Mutating a minibinder against a Nannocystis TraR/DksA regulator

The target was a TraR/DksA family transcriptional regulator from Nannocystis sp., possibly a single domain of it. The site was mostly helical, with exposed hydrophobic side chains, many charges and adjoining loops.

Target sequence: MALKDDQLKKFRAILEDRRKTLIHQAKKTLESDMVLSPDDRFDEVDQASSEYMQAFSFRLRGREKFLMDKIQLALRKIDEGTYGTCEECEEMIALKRLQARPEAPLCIQCKEAQEKEEAVYAEE

The starting binder had 73 residues and two helices: SSSPAEEAKKEKLIKYIERLMKQIQQFADILRIELAAVPGGSLEAQKIENELKDLENQIRILTQILKKVLAAQ

Here is the predicted structure of the unmutated complex.
Amino acid sequence: MALKDDQLKKFRAILEDRRKTLIHQAKKTLESDMVLSPDDRFDEVDQASSEYMQAFSFRLRGREKFLMDKIQLALRKIDEGTYGTCEECEEMIALKRLQARPEAPLCIQCKEAQEKEEAVYAEE
Amino acid sequence: SSSPAEEAKKEKLIKYIERLMKQIQQFADILRIELAAVPGGSLEAQKIENELKDLENQIRILTQILKKVLAAQ
């Protein structure tokens, strides 16, 4: 493990703060005004606009869940002592990459290989 | 003239749209930070750029919907 204890403390703090923010946003979204009754909402907004709003909300929730799962995994890795190593090649993830994406599981090279494979499937 | 119930529905819809737009903008901001940390021209950069374009388009569509709601009597 190449990361120092003070770096790990900094990354843990960032990840914990992002987790708190996402939990707060998800809780407010599920419990309050992000649920509109179909019977009460459509007179001022046509059906296509309502479908856009619902689709965009669903896509956003999915992205938030995906990010949350990565944050939780990264925090577990800090506890286990494996944070900062690529899950595919086991090389150290560049510090600059972790500073921008502390939840990143892959180094840039392995992420590029993954994206290339996914692009082949999407073309089909 | 609209009833108090109709004004409450309009206000709830405005609040819903504004909150959704804000949350989308916040996620786009995260993606912009991530984009700055990947090599330009890479497949990862292209994927992030495509996601940003989609989010920006969603904000544009939501803005158009919000304008229609605000203009409605």

All structures and effects on binding came from computation, and nothing was measured. Each round was compared with the working design, the best so far. Mutated residues belong to the binder, and the residues they touch belong to the target.

Round 1 made K47I and D54N in helix 2. Lys47 had formed salt bridges with the target's Glu115 and Glu118, and Asp54 with Arg59 and Arg63. With both adopted, the target was predicted to be held far more weakly. No reliable pose emerged, perhaps because neutral side chains could not maintain those bridges.

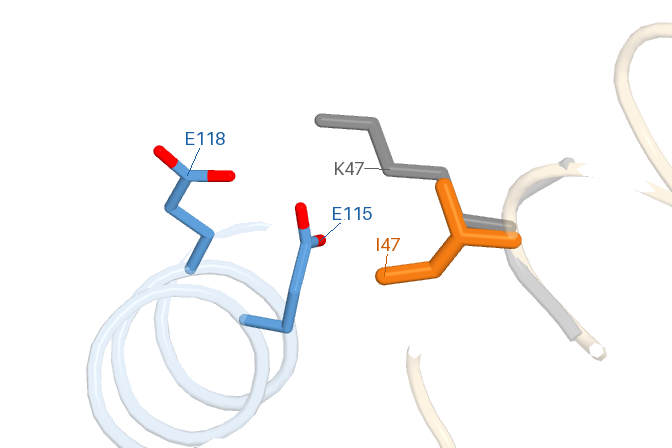
K47I overlaid on the earlier pose by Glu115 and Glu118, with the old side chain gray, the new one orange and target residues blue. Throughout, dashed lines are the polar contacts of just the one model drawn; only those that persist from model to model count as bonds in the text.

Round 2 paired I24L with Q58L. Ile24 had grazed Phe56 and Leu60, while Gln58 lay against Phe56. In simulations, the variant was predicted to bind far less favorably and had no dependable placement. The old contacts offered little explanation.

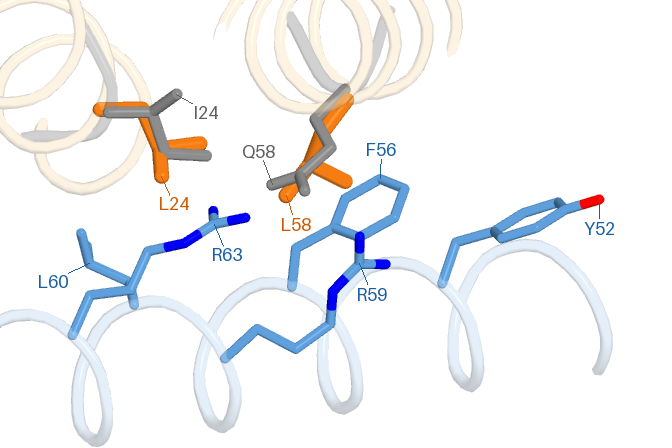
Q58L and I24L overlaid on the earlier pose near Phe56, Arg59, Leu60 and Arg63.

Round 3 tried K9E and I17F in helix 1. Lys9 had no lasting partner, and Ile17 touched Met53. Once these were made, the modelled grip was much looser and the pose uncertain. A ring may have crowded Met53, or the new acid may have been repelled by the target's Asp40.

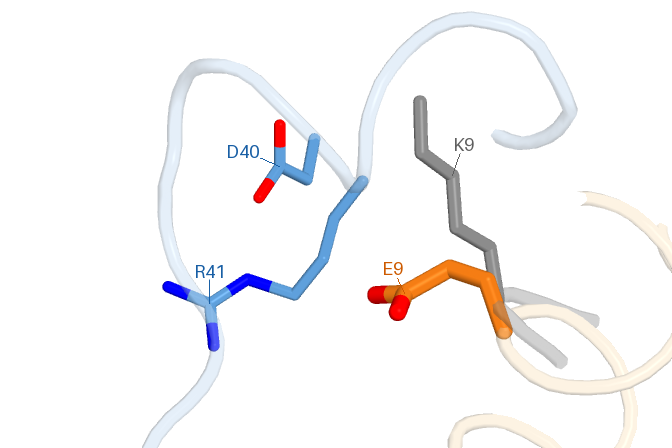
K9E overlaid on the earlier pose near Asp40 and Arg41.

Round 4 combined K9M, at that unengaged lysine, with D54E, at the aspartate bridging Arg59 and Arg63. Introducing them brought a steep decline in predicted binding, with no trustworthy pose. Glutamate kept the charge, so its extra length or the loss of lysine may have mattered.

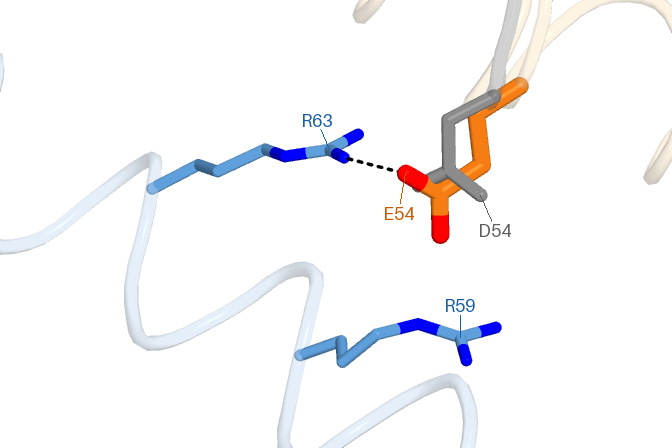
D54E beside Arg59 and Arg63.

Round 5 made Q23D and L43A. Gln23, in helix 1, had hydrogen-bonded to Thr29 and Arg61 and touched Leu60. Leu43, in helix 2, had rested on Glu115 and Lys116, with a backbone hydrogen bond to Glu112. For this pair, computed binding was far lower and the pose unresolved. Both shorter side chains plausibly fell short of their partners.

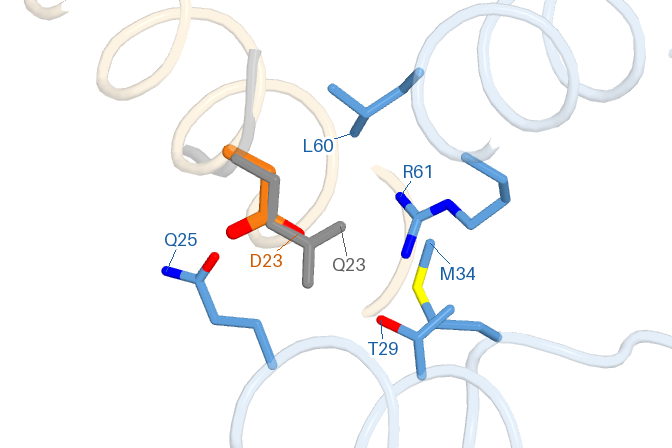
Q23D overlaid on the earlier pose near Thr29, Leu60 and Arg61.

Round 6 tried K12Y, where helix 1 met the target's Leu36, and Q23E, at the same hydrogen-bonding glutamine. When the binder carried both, its predicted affinity fell sharply, and it found no settled position. An acid at 23 may have been unwelcome near the target's Glu64, though tyrosine's bulk was also suspect.

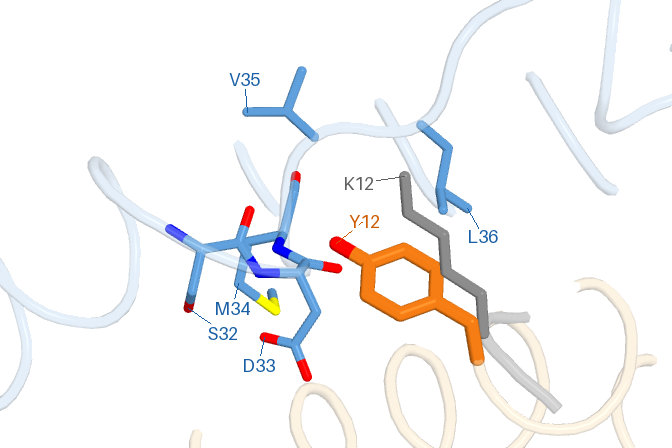
K12Y overlaid on the earlier pose beside the target stretch from Ser32 to Leu36.

Round 7 made L43F and Q58E, changing the leucine on Glu115 and Lys116 and the glutamine on Phe56. With these adopted, the target was predicted to be held more tightly. Phe43 kept the leucine's contacts and spread onto Glu112 and Ala119. Glu58 stayed against Phe56 and took over the salt bridges to Arg59 and Arg63 from the binder's Asp54. Broader packing or a better-placed acid could have explained the gain. Both mutations entered the working design.

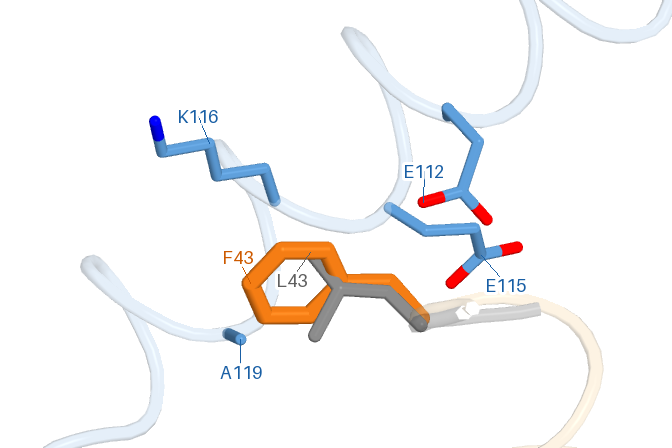
L43F beside Glu112, Glu115, Lys116 and Ala119.

Round 8 introduced R19W and I30M in helix 1. Arg19 had lain against the like-charged Lys28, and Ile30 had only brushed Leu67. In simulations, this variant was predicted to bind more favorably. Trp19 covered Lys28, Thr29 and Met34, and Met30 settled onto Leu67. Relieved repulsion and added packing probably outweighed the loss of the binder's Gln23 bond to Thr29 and its Ala72 contact with Phe42. Both mutations were carried forward.

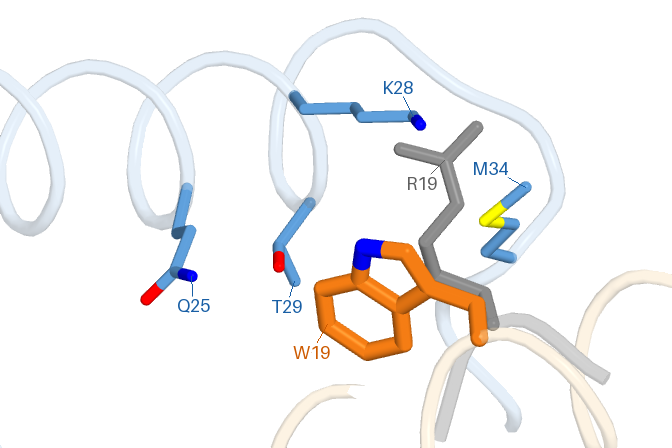
R19W among Gln25, Lys28, Thr29 and Met34.

Round 9 changed the ring lying between Glu112 and Ala119 with F43M, and a tail residue touching Glu44 with A72Q. Once these were made, the modelled grip was much looser. Met43 no longer reached Ala119, and Gln72 hydrogen-bonded to the Glu44 backbone. The binder's Trp19 also left Lys28, and its Pro39 left Ile108. A flexible chain may have supported this end less well than a ring. Neither mutation was kept.

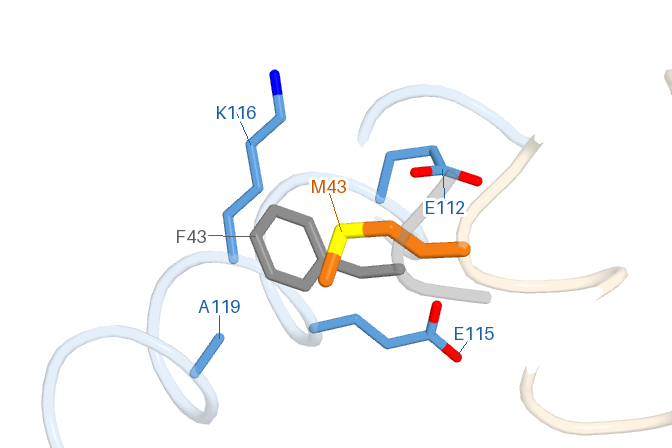
F43M beside Glu112, Glu115, Lys116 and Ala119.

Round 10 made L62F and I65V in helix 2. Leu62 had touched Phe56, and Ile65 had touched Ser49 and Met53. Introducing them produced a large decline in predicted binding. Phe62 added Tyr52 and Met53, and Val65 traded Ser49 for Val45, but the binder's Leu13 and Tyr16 lost Met53. The larger ring may have displaced helix 1 from this hydrophobic patch.

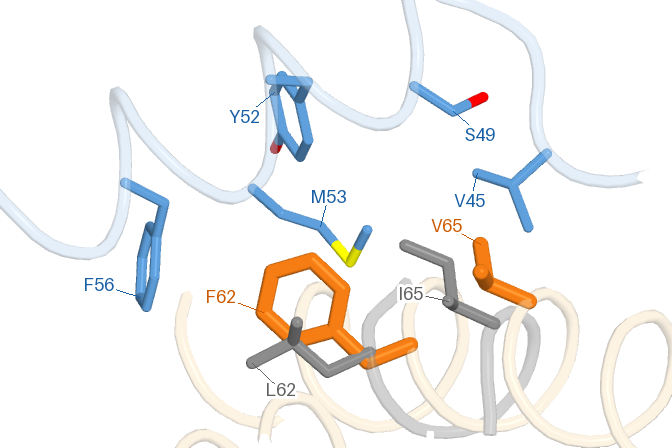
L62F and I65V near Val45, Ser49, Tyr52, Met53 and Phe56.

Round 11 paired W19H with Q73R. Trp19 had covered Lys28, Thr29 and Met34, while the terminal Gln73 had no regular partner. For this pair, computed binding was about steady. His19 retained Lys28 and Met34, Arg73 stayed free, and the binder's Lys9, Lys10 and Lys12 gained contacts with the loop around Asp40. A smaller ring seemed sufficient, but the working design stood.

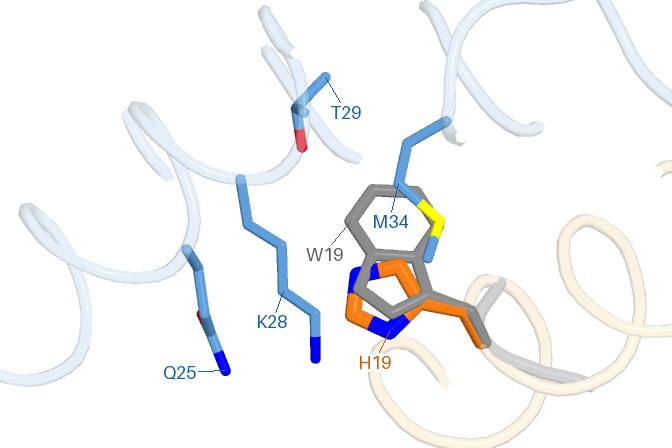
W19H among Gln25, Lys28, Thr29 and Met34.

Round 12 tried K9M and L55M. Lys9 now rested on Phe42, and Leu55, in helix 2, on Arg63. When the binder carried both, its predicted affinity dropped steeply, leaving no credible pose. Every variant lacking Lys9 had fared badly, hinting that its charge suited the acidic loop, though it was never changed alone.

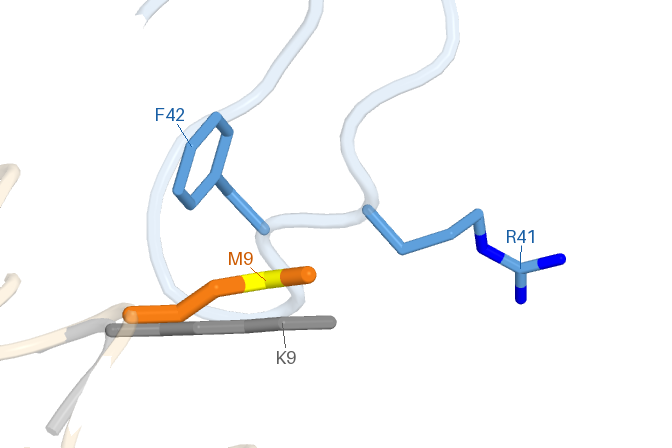
K9M near Arg41 and Phe42.

Round 13 made E34Y and K47P. Glu34, in helix 1, had formed a salt bridge with Arg101 close to the like-charged Glu103. Lys47 had bridged to Glu115 close to the like-charged Lys111. With these adopted, the target was predicted to be held far more weakly. Tyr34 lay against Arg18, Arg101 and Glu103, while Pro47 had no stable contact. The lost bridges probably hurt, and proline may have distorted helix 2.

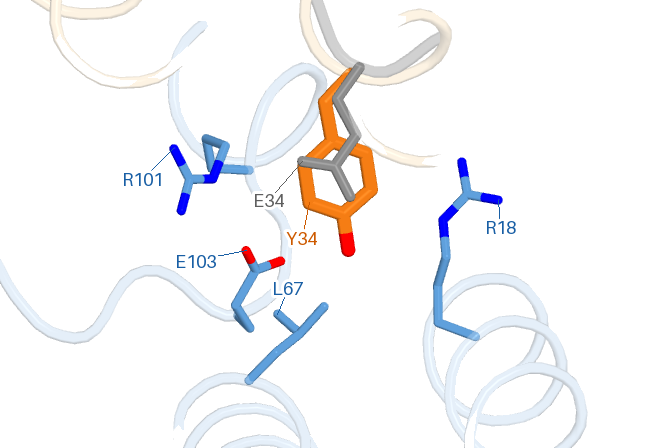
E34Y near Arg18, Arg101 and Glu103, with the old binder overlaid on the new pose.

Round 14 combined M30Q, at the methionine on Leu67, with S42K, at a loop serine that skimmed Glu112. In simulations, the variant was predicted to bind about as favorably as the working design. Gln30 hydrogen-bonded to the Ala100 backbone, Lys42 leaned on Glu112, and the binder's Lys68 bonded to Ser49. These contacts perhaps offset the lost packing. Neither mutation was retained.

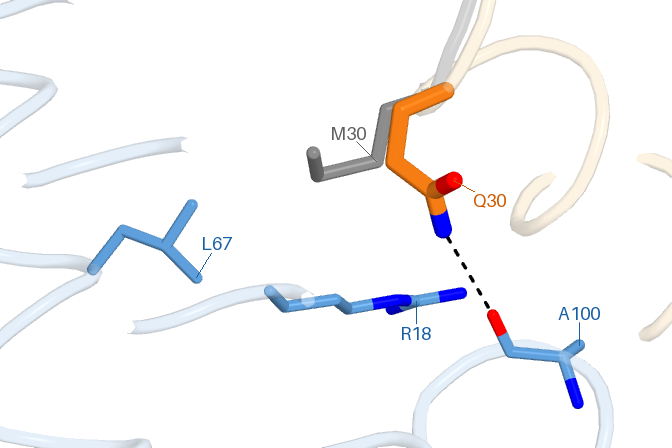
M30Q near Arg18, Leu67 and Ala100.

Round 15 tried K12R and F43H. Lys12 now touched Asp33, and Phe43 still spanned Glu112 to Ala119. Once these were made, the modelled grip was about as tight as before. Arg12 formed a salt bridge with Asp40. His43 lost Ala119 but added a hydrogen bond to Glu112, suggesting that a polar ring could also serve. The working design was unchanged.

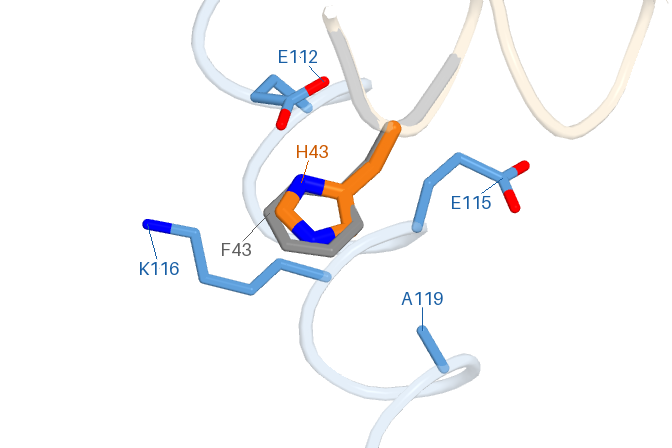
F43H beside Glu112, Glu115, Lys116 and Ala119.

Round 16 made K12H, at the lysine against Asp33, and I61F, where helix 2 met Tyr52 and Phe56. Introducing them gave a severe decline in predicted binding and no convincing pose. Histidine largely gave up a positive charge beside acidic residues, and phenylalanine may have crowded the target's aromatic pair.

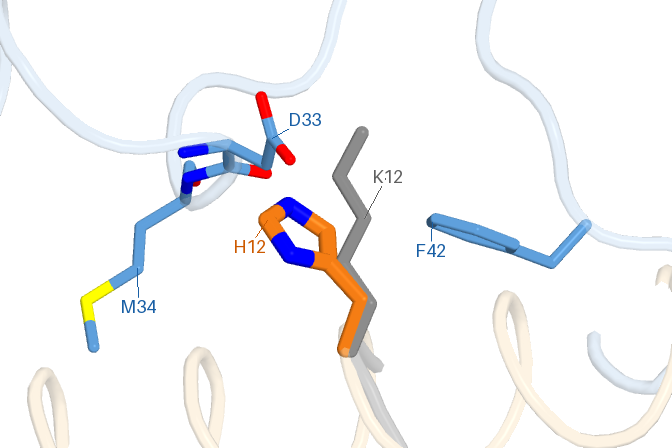
K12H overlaid on the earlier pose near Asp33, Met34 and Phe42.

Round 17 paired Q23R with A72I. Gln23 now touched Gln25 and Leu60, and Ala72 touched Glu44. For this pair, computed binding was higher. Arg23 kept Leu60, restored the hydrogen bond to Thr29 and formed a salt bridge with Glu64, consistent with the poor showing of acids here. Ile72 reached Phe42 as well as Glu44, and the binder's Lys9 and Lys10 gained contacts along that loop. Either mutation could have helped, and both were kept.

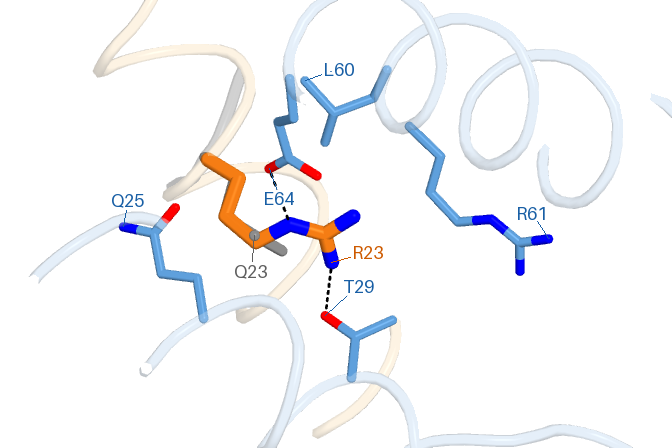
Q23R near Thr29, Leu60, Arg61 and Glu64.

This was the best design overall, carrying R19W, Q23R, I30M, L43F, Q58E and A72I. It had a confidently modelled interface and was predicted to bind far better than the start.

Final sequence: SSSPAEEAKKEKLIKYIEWLMKRIQQFADMLRIELAAVPGGSFEAQKIENELKDLENEIRILTQILKKVLAIQ

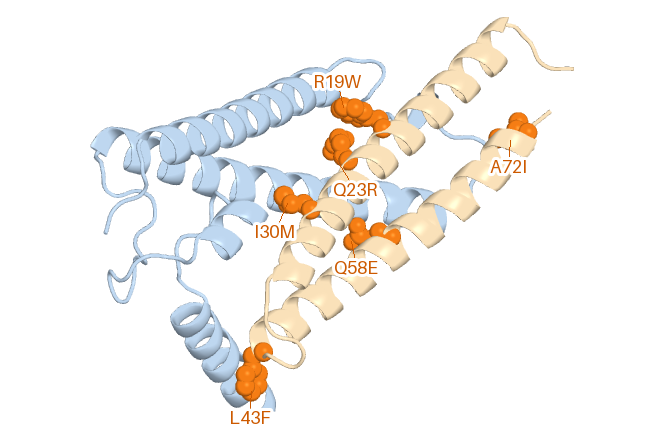
The final complex, with the target pale blue, the binder pale orange and side chains differing from the start as orange spheres.

Because mutations came in pairs, preferences at single positions remained inferences. The predictions favored a hydrophobic center, with binder Leu13, Tyr16, Ile17, Leu20, Phe27, Ile61, Leu62 and Ile65 covering the target from Met34 and Leu36 across Met53, Phe56 and Leu60. Around it, they favored rings at binder positions 19, by Lys28 and Met34, and 43, by Glu112 to Lys116, and a branched hydrophobe at 72, by Phe42. Position 30 accepted methionine or glutamine.

They also favored matched charges: positive side chains at 9 and 12 near Asp40, at 23 for Glu64 and at 47 for Glu115 and Glu118, with acids at 34 for Arg101, 44 for Arg97 and Arg101, and 58 for Arg59 and Arg63. They argued against phenylalanine at 17, 61 or 62, rings at 12, acids at 23, alanine or methionine at 43, proline at 47, and giving up established salt bridges.